Designing a nanobody against holo-[acyl-carrier-protein] synthase

This site on Magnetobacterium holo-[acyl-carrier-protein] synthase poses a mixed chemical problem. A glycine-rich loop offers polar backbone groups and a greasy phenylalanine, while a neighboring helix sets hydrophobic side chains beside positively charged arginines.

Target sequence: MRLFQGLDIVYIPKFKDVASRNARFIVDIFTEKERMTCMQLARPYVSLAGRFAAKEAMLKAFGIGFTTTGIFQDIEVSNQPSGRPTLTLRGWISTLMKRRSIKEATVSISHSADYAAATVILLAIDRS

Starting nanobody: QVQLQESGGGLVQAGGSLRLSCAGSGRSLSDYNMAWFRQAPGKEREFVSSILWREGLTVYRDSVKGRFTIARDNAANAVYLQMNSLKPEDTAVYYCAAQDYGDYNTYWGQGTQVTVSS

This is the structural model for those sequences.
């Protein structure tokens, strides 16, 4: 068994500034479900920044520093009824999960002051 | 510790093709995720394509998808970028990059110029 870990911290004012200056940023990074969920909240950019941090943490856990914004769509963050964040992984990310024998991915998201932070842990279990 | 050397750049007319090579020395490229970046004058360096060596998974910038192909070659310890249907906007210095799985350090080559005339 092997564990892989990623962490990302997002400065929310900078995130909001980037997102507001580039209309395609939000559409390219977040799924429709994520956008619809977050944009109905009182502070949508706080919630979006947390999801962005989670997507970045996922890529860091894989050791992926070279990507396009399109891969962020493969990592969808949602919440259980309890409020706990969960990941739905699709497409290229799902294929990578299988090829690296990753059986589980977990996420935690936290906010403090002007920052959003997320951690991702991947559990790899060798087949043989 | 890994050293990267790009080659294969040059001048080509629009619609033409070029093949870039990135040769690795010092370490096997199979220890890295490999990528191509490019930088046009006055612009920020931008991602072009990557390959996860062990998995063979590739990613492309949308504007090059269908025209460019990244490939690995274990025997030559190299990665290639086949560029077809070249456009003037593809004009840039192209850089090869390697990123280690374990320590996230990125190693860069010196770049090769690609110029596409209209």
């Amino acid at each position: 068994m092997r564990l892989f870990q990623g962490l990302d911290i997002v400065y929310i004012p900078k995130f909001k500034d980037v997102a507001s200056r580039n209309a395609r940023f939000i559409v390219d990074i977040f799924t429709e479900k994520e956008r619809m969920t977050c944009m109905q909240l009182a502070r949508p950019y706080v919630s979006l920044a947390g999801r962005f941090a989670a997507k970045e943490a996922m890529l860091k856990a894989f050791g992926i520093g070279f990507t396009t914004t399109g891969i962020f769509q493969d990592i969808e963050v949602s919440n259980q009824p309890s409020g706990r964040p969960t990941l739905t992984l699709r497409g290229w990310i799902s294929t990578l999960m299988k090829r690296r024998s990753i059986k589980e991915a977990t996420v935690s998201i936290s906010h403090s002051a002007d920052y959003a932070a997320a951690t991702v842990i991947l559990l790899a279990i060798d087949r043989s | 510790q890994v050293q990267l050397q790009e080659s294969g750049g040059g001048l080509v007319q629009a619609g033409g093709s070029l093949r870039l090579s990135c040769a690795g020395s010092g370490r096997s490229l199979s220890d890295y995720n490999m990528a191509w970046f490019r930088q046009a004058p006055g612009k920020e360096r931008e991602f072009v394509s990557s390959i996860l060596w062990r998995e063979g998974l590739t990613v492309y910038r949308d504007s090059v998808k269908g025209r460019f192909t990244i490939a690995r070659d274990n025997a030559a310890n190299a990665v290639y970028l086949q560029m077809n249907s070249l456009k003037p906007e593809d004009t840039a210095v192209y850089y090869c990059a390697a990123q280690d799985y374990g320590d996230y350090n990125t190693y860069w080559g010196q770049g090769t110029q690609v110029t596409v005339s209209s």

All structures and binding effects here come from computation, not measurement. Numbering runs sequentially along each chain and follows no antibody scheme. Every edit is in the nanobody, whose binding loops are CDR1 to CDR3, and each variant is compared with the parent sequence, the best design so far.

Problem: What follows from changing glutamate 55 to proline in CDR2 and tyrosine 101 to tryptophan in CDR3?

Solution: The variant ranks far worse, with no reliable binding geometry. In the parent sequence, both residues touch target Arg100, and Glu55 forms a salt bridge with it. Proline removes that charge and restricts the backbone, though the bulkier tryptophan may also contribute.

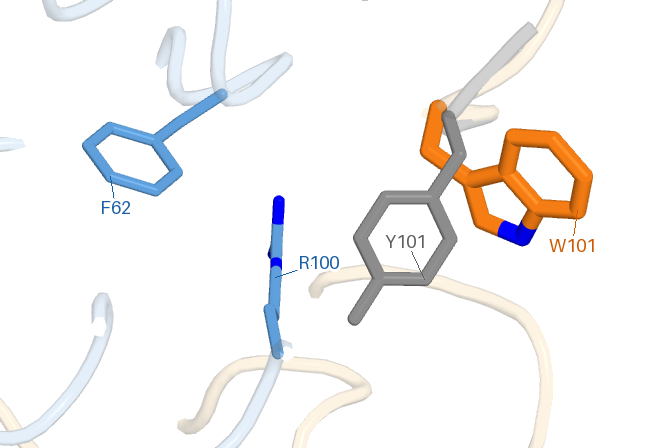
Tyrosine 101 to tryptophan, overlaid on the parent pose near target Phe62 and Arg100, with the old side chain gray, the new orange and the target blue. In every panel, a dashed line is a polar contact in that particular model; a bond that most other predictions lack is treated as absent in the text.

Problem: How do glutamine 99 to tyrosine and tyrosine 101 to glutamine, both in CDR3, fare?

Solution: The calculation disfavors them and leaves the pose uncertain. Nanobody Gln99 normally hydrogen-bonds to the backbone of target Gly65 and rests against Phe66, a space that may not suit a tyrosine ring.

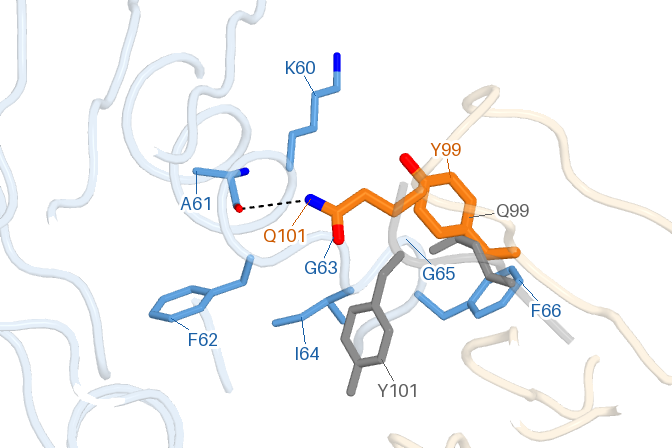
Glutamine 99 to tyrosine and tyrosine 101 to glutamine, beside target Lys60 through Phe66.

Problem: What about threonine 58 to isoleucine in CDR2 with alanine 97 to serine in CDR3?

Solution: This variant scores far below the parent sequence and cannot be placed confidently. Before the edits, Thr58 makes a backbone hydrogen bond to target Trp92, and Ala97 touches target Phe66. A hydroxyl may be unwelcome beside that nonpolar ring, or isoleucine may disturb CDR2.

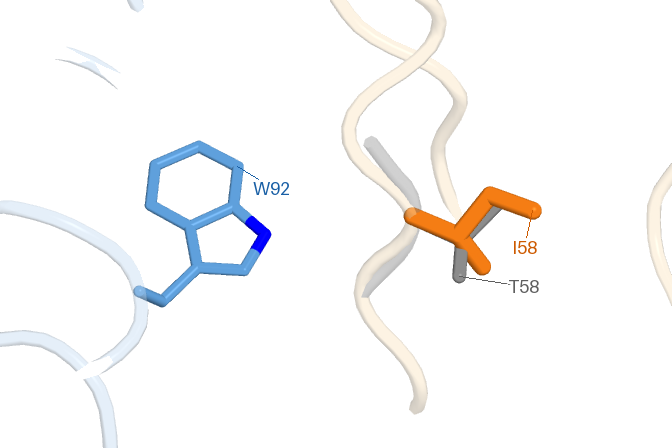
Threonine 58 to isoleucine, overlaid on the parent pose near target Trp92.

Problem: How does the design respond to glutamine 99 to glutamate and tyrosine 104 to phenylalanine in CDR3?

Solution: It ranks better, and both edits carry forward. Glu99 keeps the hydrogen bond to target Gly65. Phe104 gives up a hydrogen bond to the backbone of target Lys60, but still lies against Lys60 and Gly63 and adds Ile64, suggesting that the hydroxyl is dispensable.

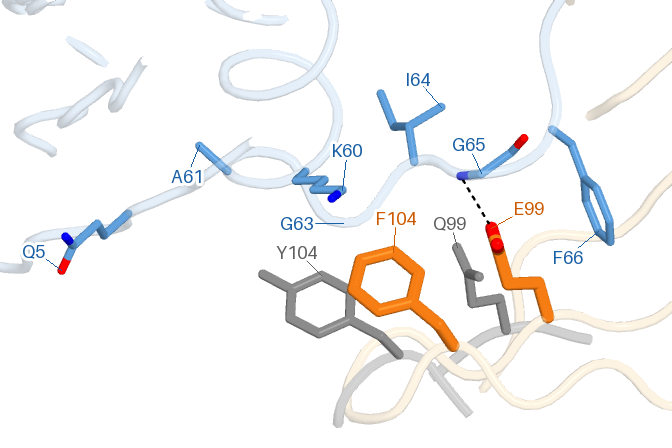
Glutamine 99 to glutamate and tyrosine 104 to phenylalanine, with target Lys60 and Gly63 through Phe66.

Problem: What comes of tryptophan 53 to tyrosine and glutamate 55 to aspartate in CDR2, plus glycine 102 to arginine in CDR3?

Solution: Together they are predicted to boost binding, and all are kept. Unlike tryptophan, Tyr53 steadily touches and hydrogen-bonds to target Arg100. Asp55 retains the salt bridge but loses packing against target Leu96 and Arg99. Arg102 makes no lasting contact, while nanobody Tyr101 gains one with target Gly63. No single edit can be credited.

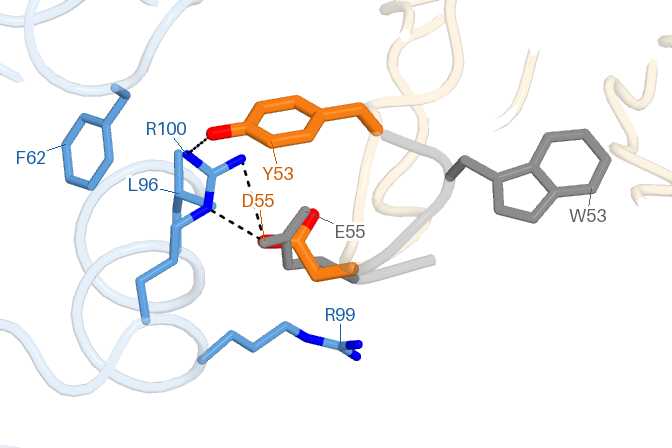
Glutamate 55 to aspartate and tryptophan 53 to tyrosine, near target Leu96, Arg99 and Arg100.

Problem: What is the effect of methionine 34 to isoleucine in CDR1 with aspartate 55 to glutamate in CDR2?

Solution: The variant scores about level, so the parent sequence stays. Either residue at 34 only grazes target Phe66. Glu55 keeps the salt bridge and adds packing against target Arg99, while Tyr53 loses its packing against target Arg100. Either acid seems acceptable.

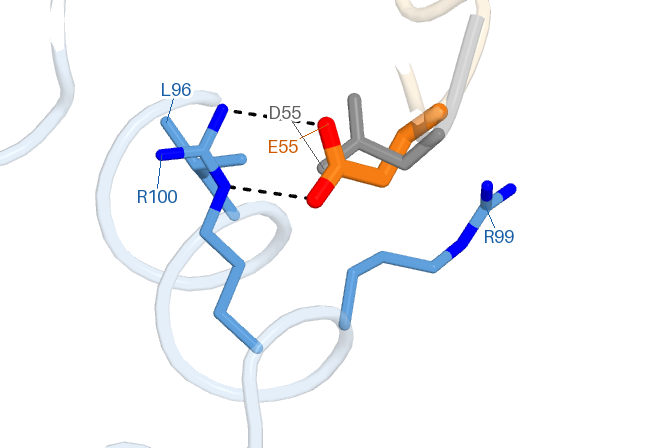
Aspartate 55 to glutamate, beside target Leu96, Arg99 and Arg100.

Problem: How do alanine 35 to lysine in CDR1, and tyrosine 53 to threonine and threonine 58 to valine in CDR2, perform?

Solution: They are strongly disfavored, and no dependable pose emerges. Lysine puts a long, charged chain where alanine touches target Phe66, a plausible mismatch. Losing Tyr53's hold on target Arg100 may also matter.

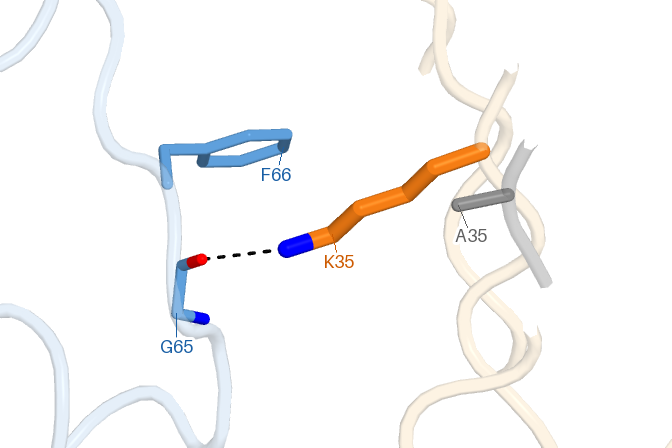
Alanine 35 to lysine, near target Gly65 and Phe66.

Problem: What happens with leucine 57 to phenylalanine in CDR2 and alanine 97 to phenylalanine in CDR3?

Solution: The variant is superior by the score and becomes the parent sequence. Like leucine, Phe57 covers target Trp92, Thr95, Leu96 and Arg99. Phe97 meets target Phe66, which trades contacts with nanobody Ala35 and Phe37 for Ser50 and Leu52, while Leu52 leaves target Trp92. The larger rings may fill these hydrophobic patches more fully.

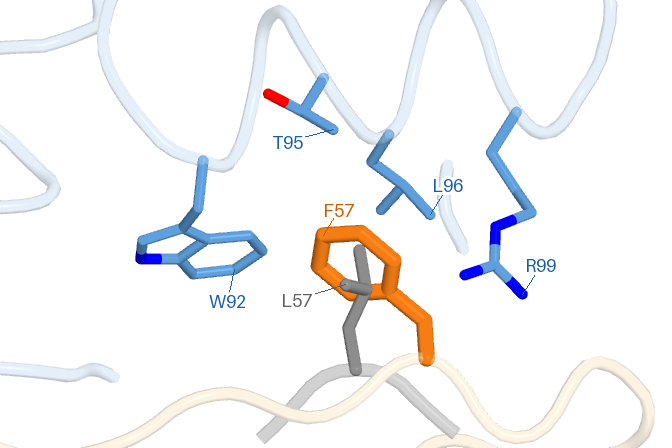
Leucine 57 to phenylalanine, with target Trp92, Thr95, Leu96 and Arg99.

Problem: Where do aspartate 55 to glutamine in CDR2 and phenylalanine 104 to asparagine in CDR3 lead?

Solution: The design ranks far worse, without a trustworthy pose. Glutamine cannot form the salt bridge to target Arg100, and asparagine lacks the ring that covers target Lys60 and Gly63 through Gly65. Either loss could be responsible.

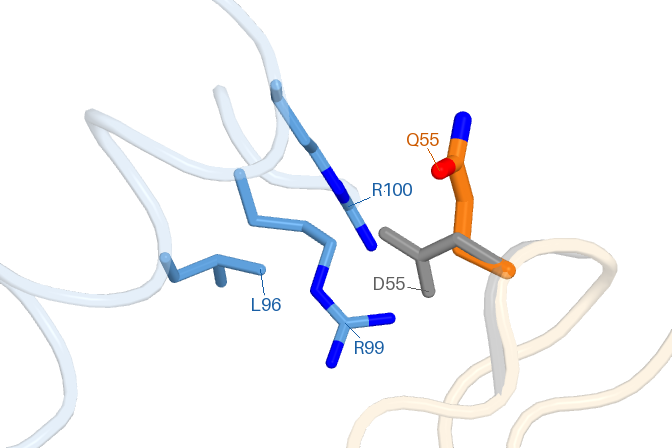
Aspartate 55 to glutamine, overlaid on the parent pose near target Arg99 and Arg100.

Problem: What about tyrosine 53 to tryptophan in CDR2 with glutamate 99 to methionine in CDR3?

Solution: These edits are predicted to diminish binding sharply, and the geometry is unresolved. Methionine's side chain cannot replace Glu99's hydrogen bonds to the target backbone at Gly65 and Phe66. Tryptophan may also fit less well beside target Arg100.

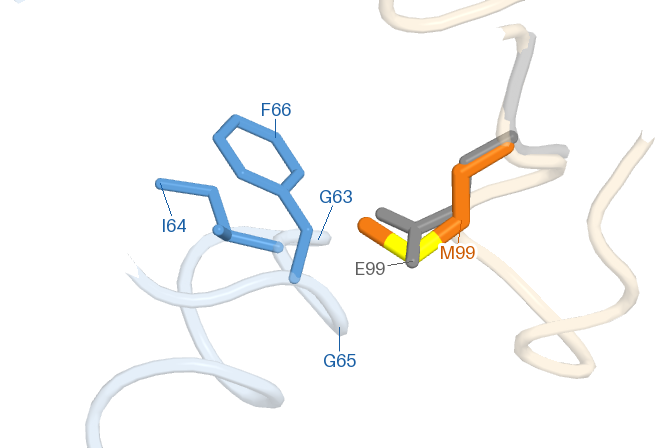
Glutamate 99 to methionine, overlaid on the parent pose near target Gly63 through Phe66.

Problem: How do tyrosine 101 to arginine and phenylalanine 104 to leucine in CDR3 compare?

Solution: They score far below the parent sequence, with no convincing placement. Both edits remove rings that lie against target Gly63, and flat rings probably suit this exposed backbone. Arginine also brings positive charge toward an already basic site.

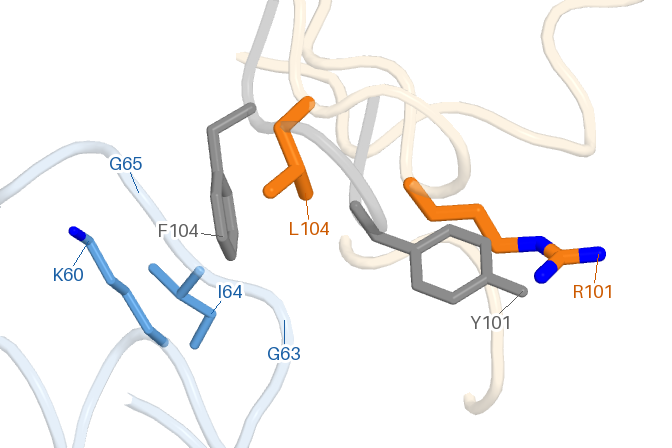
Phenylalanine 104 to leucine and tyrosine 101 to arginine, overlaid on the parent pose near target Lys60 and Gly63 through Gly65.

Problem: What does leucine 52 to methionine in CDR2 do alone?

Solution: It ranks far worse. Leu52 bridges target Ile64 and Phe66 in the loop and Leu96 in the helix, whereas methionine keeps only the loop contacts. Leucine's branched shape appears to matter beyond simple hydrophobicity.

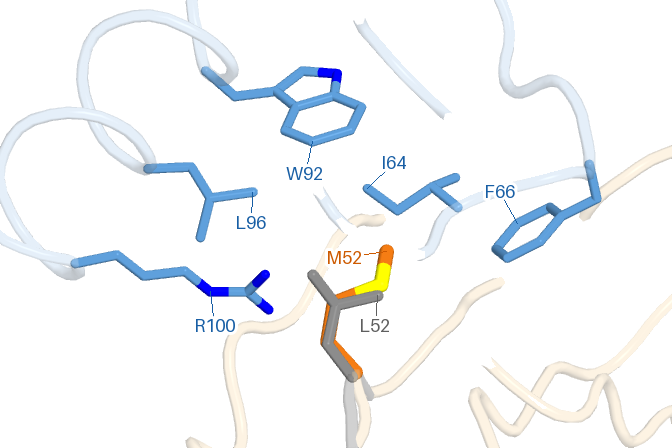
Leucine 52 to methionine, among target Ile64, Phe66 and Leu96.

Problem: What results from threonine 58 to alanine in CDR2 and tyrosine 101 to valine in CDR3?

Solution: The variant is inferior by the score. Neither threonine nor alanine at 58 now makes a steady target contact. Valine only brushes target Gly63, so the lost tyrosine packing is a possible cause.

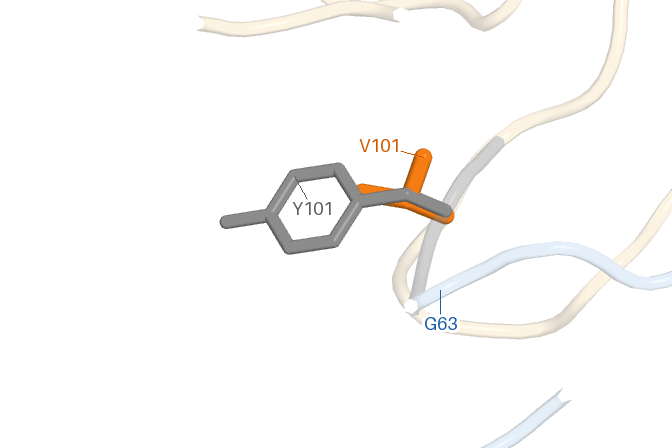
Tyrosine 101 to valine, beside target Gly63.

Problem: And if tyrosine 101 to valine comes with phenylalanine 97 to alanine, also in CDR3?

Solution: The calculation strongly disfavors the pair. Val101 again scarcely reaches target Gly63. Ala97 still touches target Phe66, but that ring returns to nanobody Ala35 and Phe37 and loses Phe47, Ser50 and Leu52. The steeper drop than in the previous variant suggests that Phe97 helps position it.

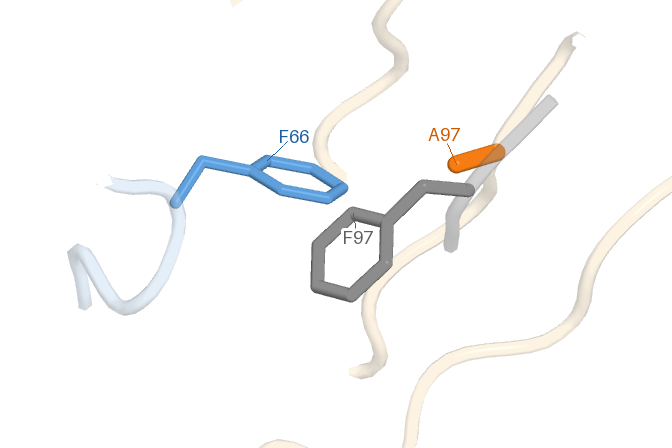
Phenylalanine 97 to alanine, beside target Phe66.

Problem: How does aspartate 55 to tyrosine in CDR2 fare with phenylalanine 97 to leucine and phenylalanine 104 to glutamine in CDR3?

Solution: The combination ranks far worse and yields no credible pose. It removes the acid facing target Arg100 and two rings facing the target loop, and their effects cannot be separated.

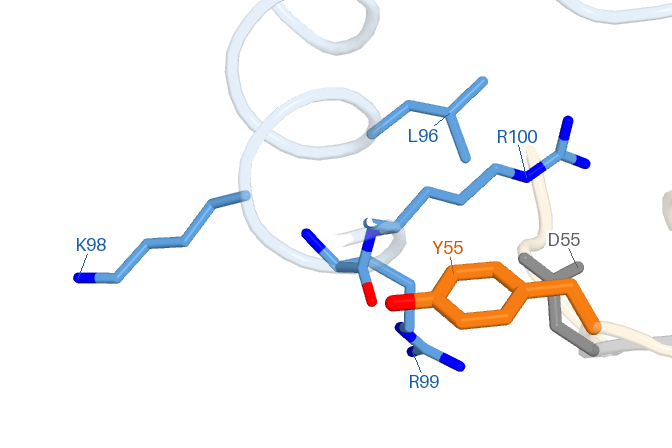
Aspartate 55 to tyrosine, overlaid on the parent pose near target Arg99 and Arg100.

Problem: What does arginine 54 to leucine in CDR2 do alone?

Solution: It is favored by the calculation and kept. Arg54 has no stable target contact, whereas leucine rests against target Arg100. Nanobody Tyr53 also gains a backbone hydrogen bond to that arginine and packing against target Gly63. Leucine probably relieves charge repulsion while adding nonpolar contact.

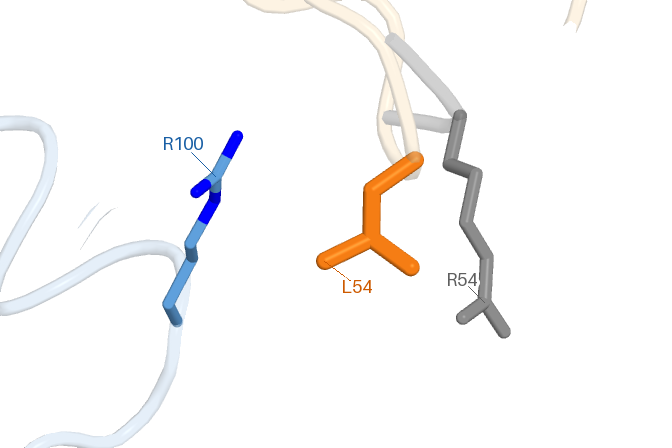
Arginine 54 to leucine, beside target Arg100.

This variant is the best overall. It ranks far better than the start, and its interface is confidently predicted. It carries the edited residues Tyr53, Leu54, Asp55, Phe57, Phe97, Glu99, Arg102 and Phe104.

Final nanobody: QVQLQESGGGLVQAGGSLRLSCAGSGRSLSDYNMAWFRQAPGKEREFVSSILYLDGFTVYRDSVKGRFTIARDNAANAVYLQMNSLKPEDTAVYYCFAEDYRDFNTYWGQGTQVTVSS

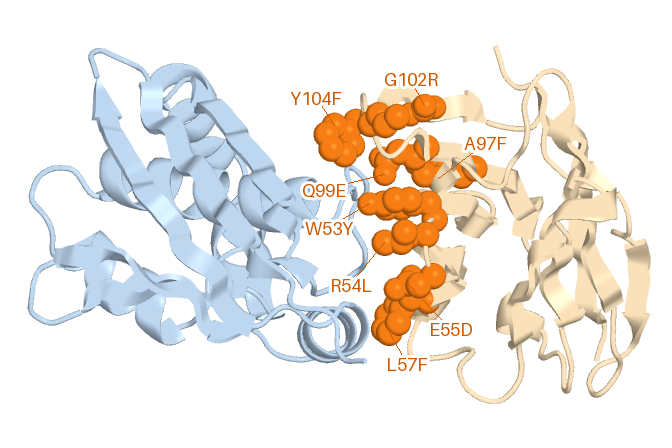
The final complex, with the target pale blue, the nanobody pale orange and side chains that differ from the start as orange spheres.

Along the target loop, the predictions favor a hydrophobic enclosure for Phe66, built from nanobody Phe47, Leu52 and Phe97, with the branched leucine also reaching the helix. They favor aromatic rings at nanobody positions 101 and 104, and hydrogen bonds from nanobody Asn33 and Glu99 to the loop's backbone. Facing the target helix, the preferred nanobody has a large hydrophobic residue at 57, an acid at 55 for the arginines, tyrosine at 53 and leucine instead of arginine at 54.

The calculations argue against methionine at 52, removing the acid at 55, replacing the CDR3 rings with nonaromatic side chains, tyrosine or methionine at 99, and polar or charged residues at 35 and 97. Only positions 52 and 54 are tested alone, so the other preferences are inferences from combined edits and modelled contacts.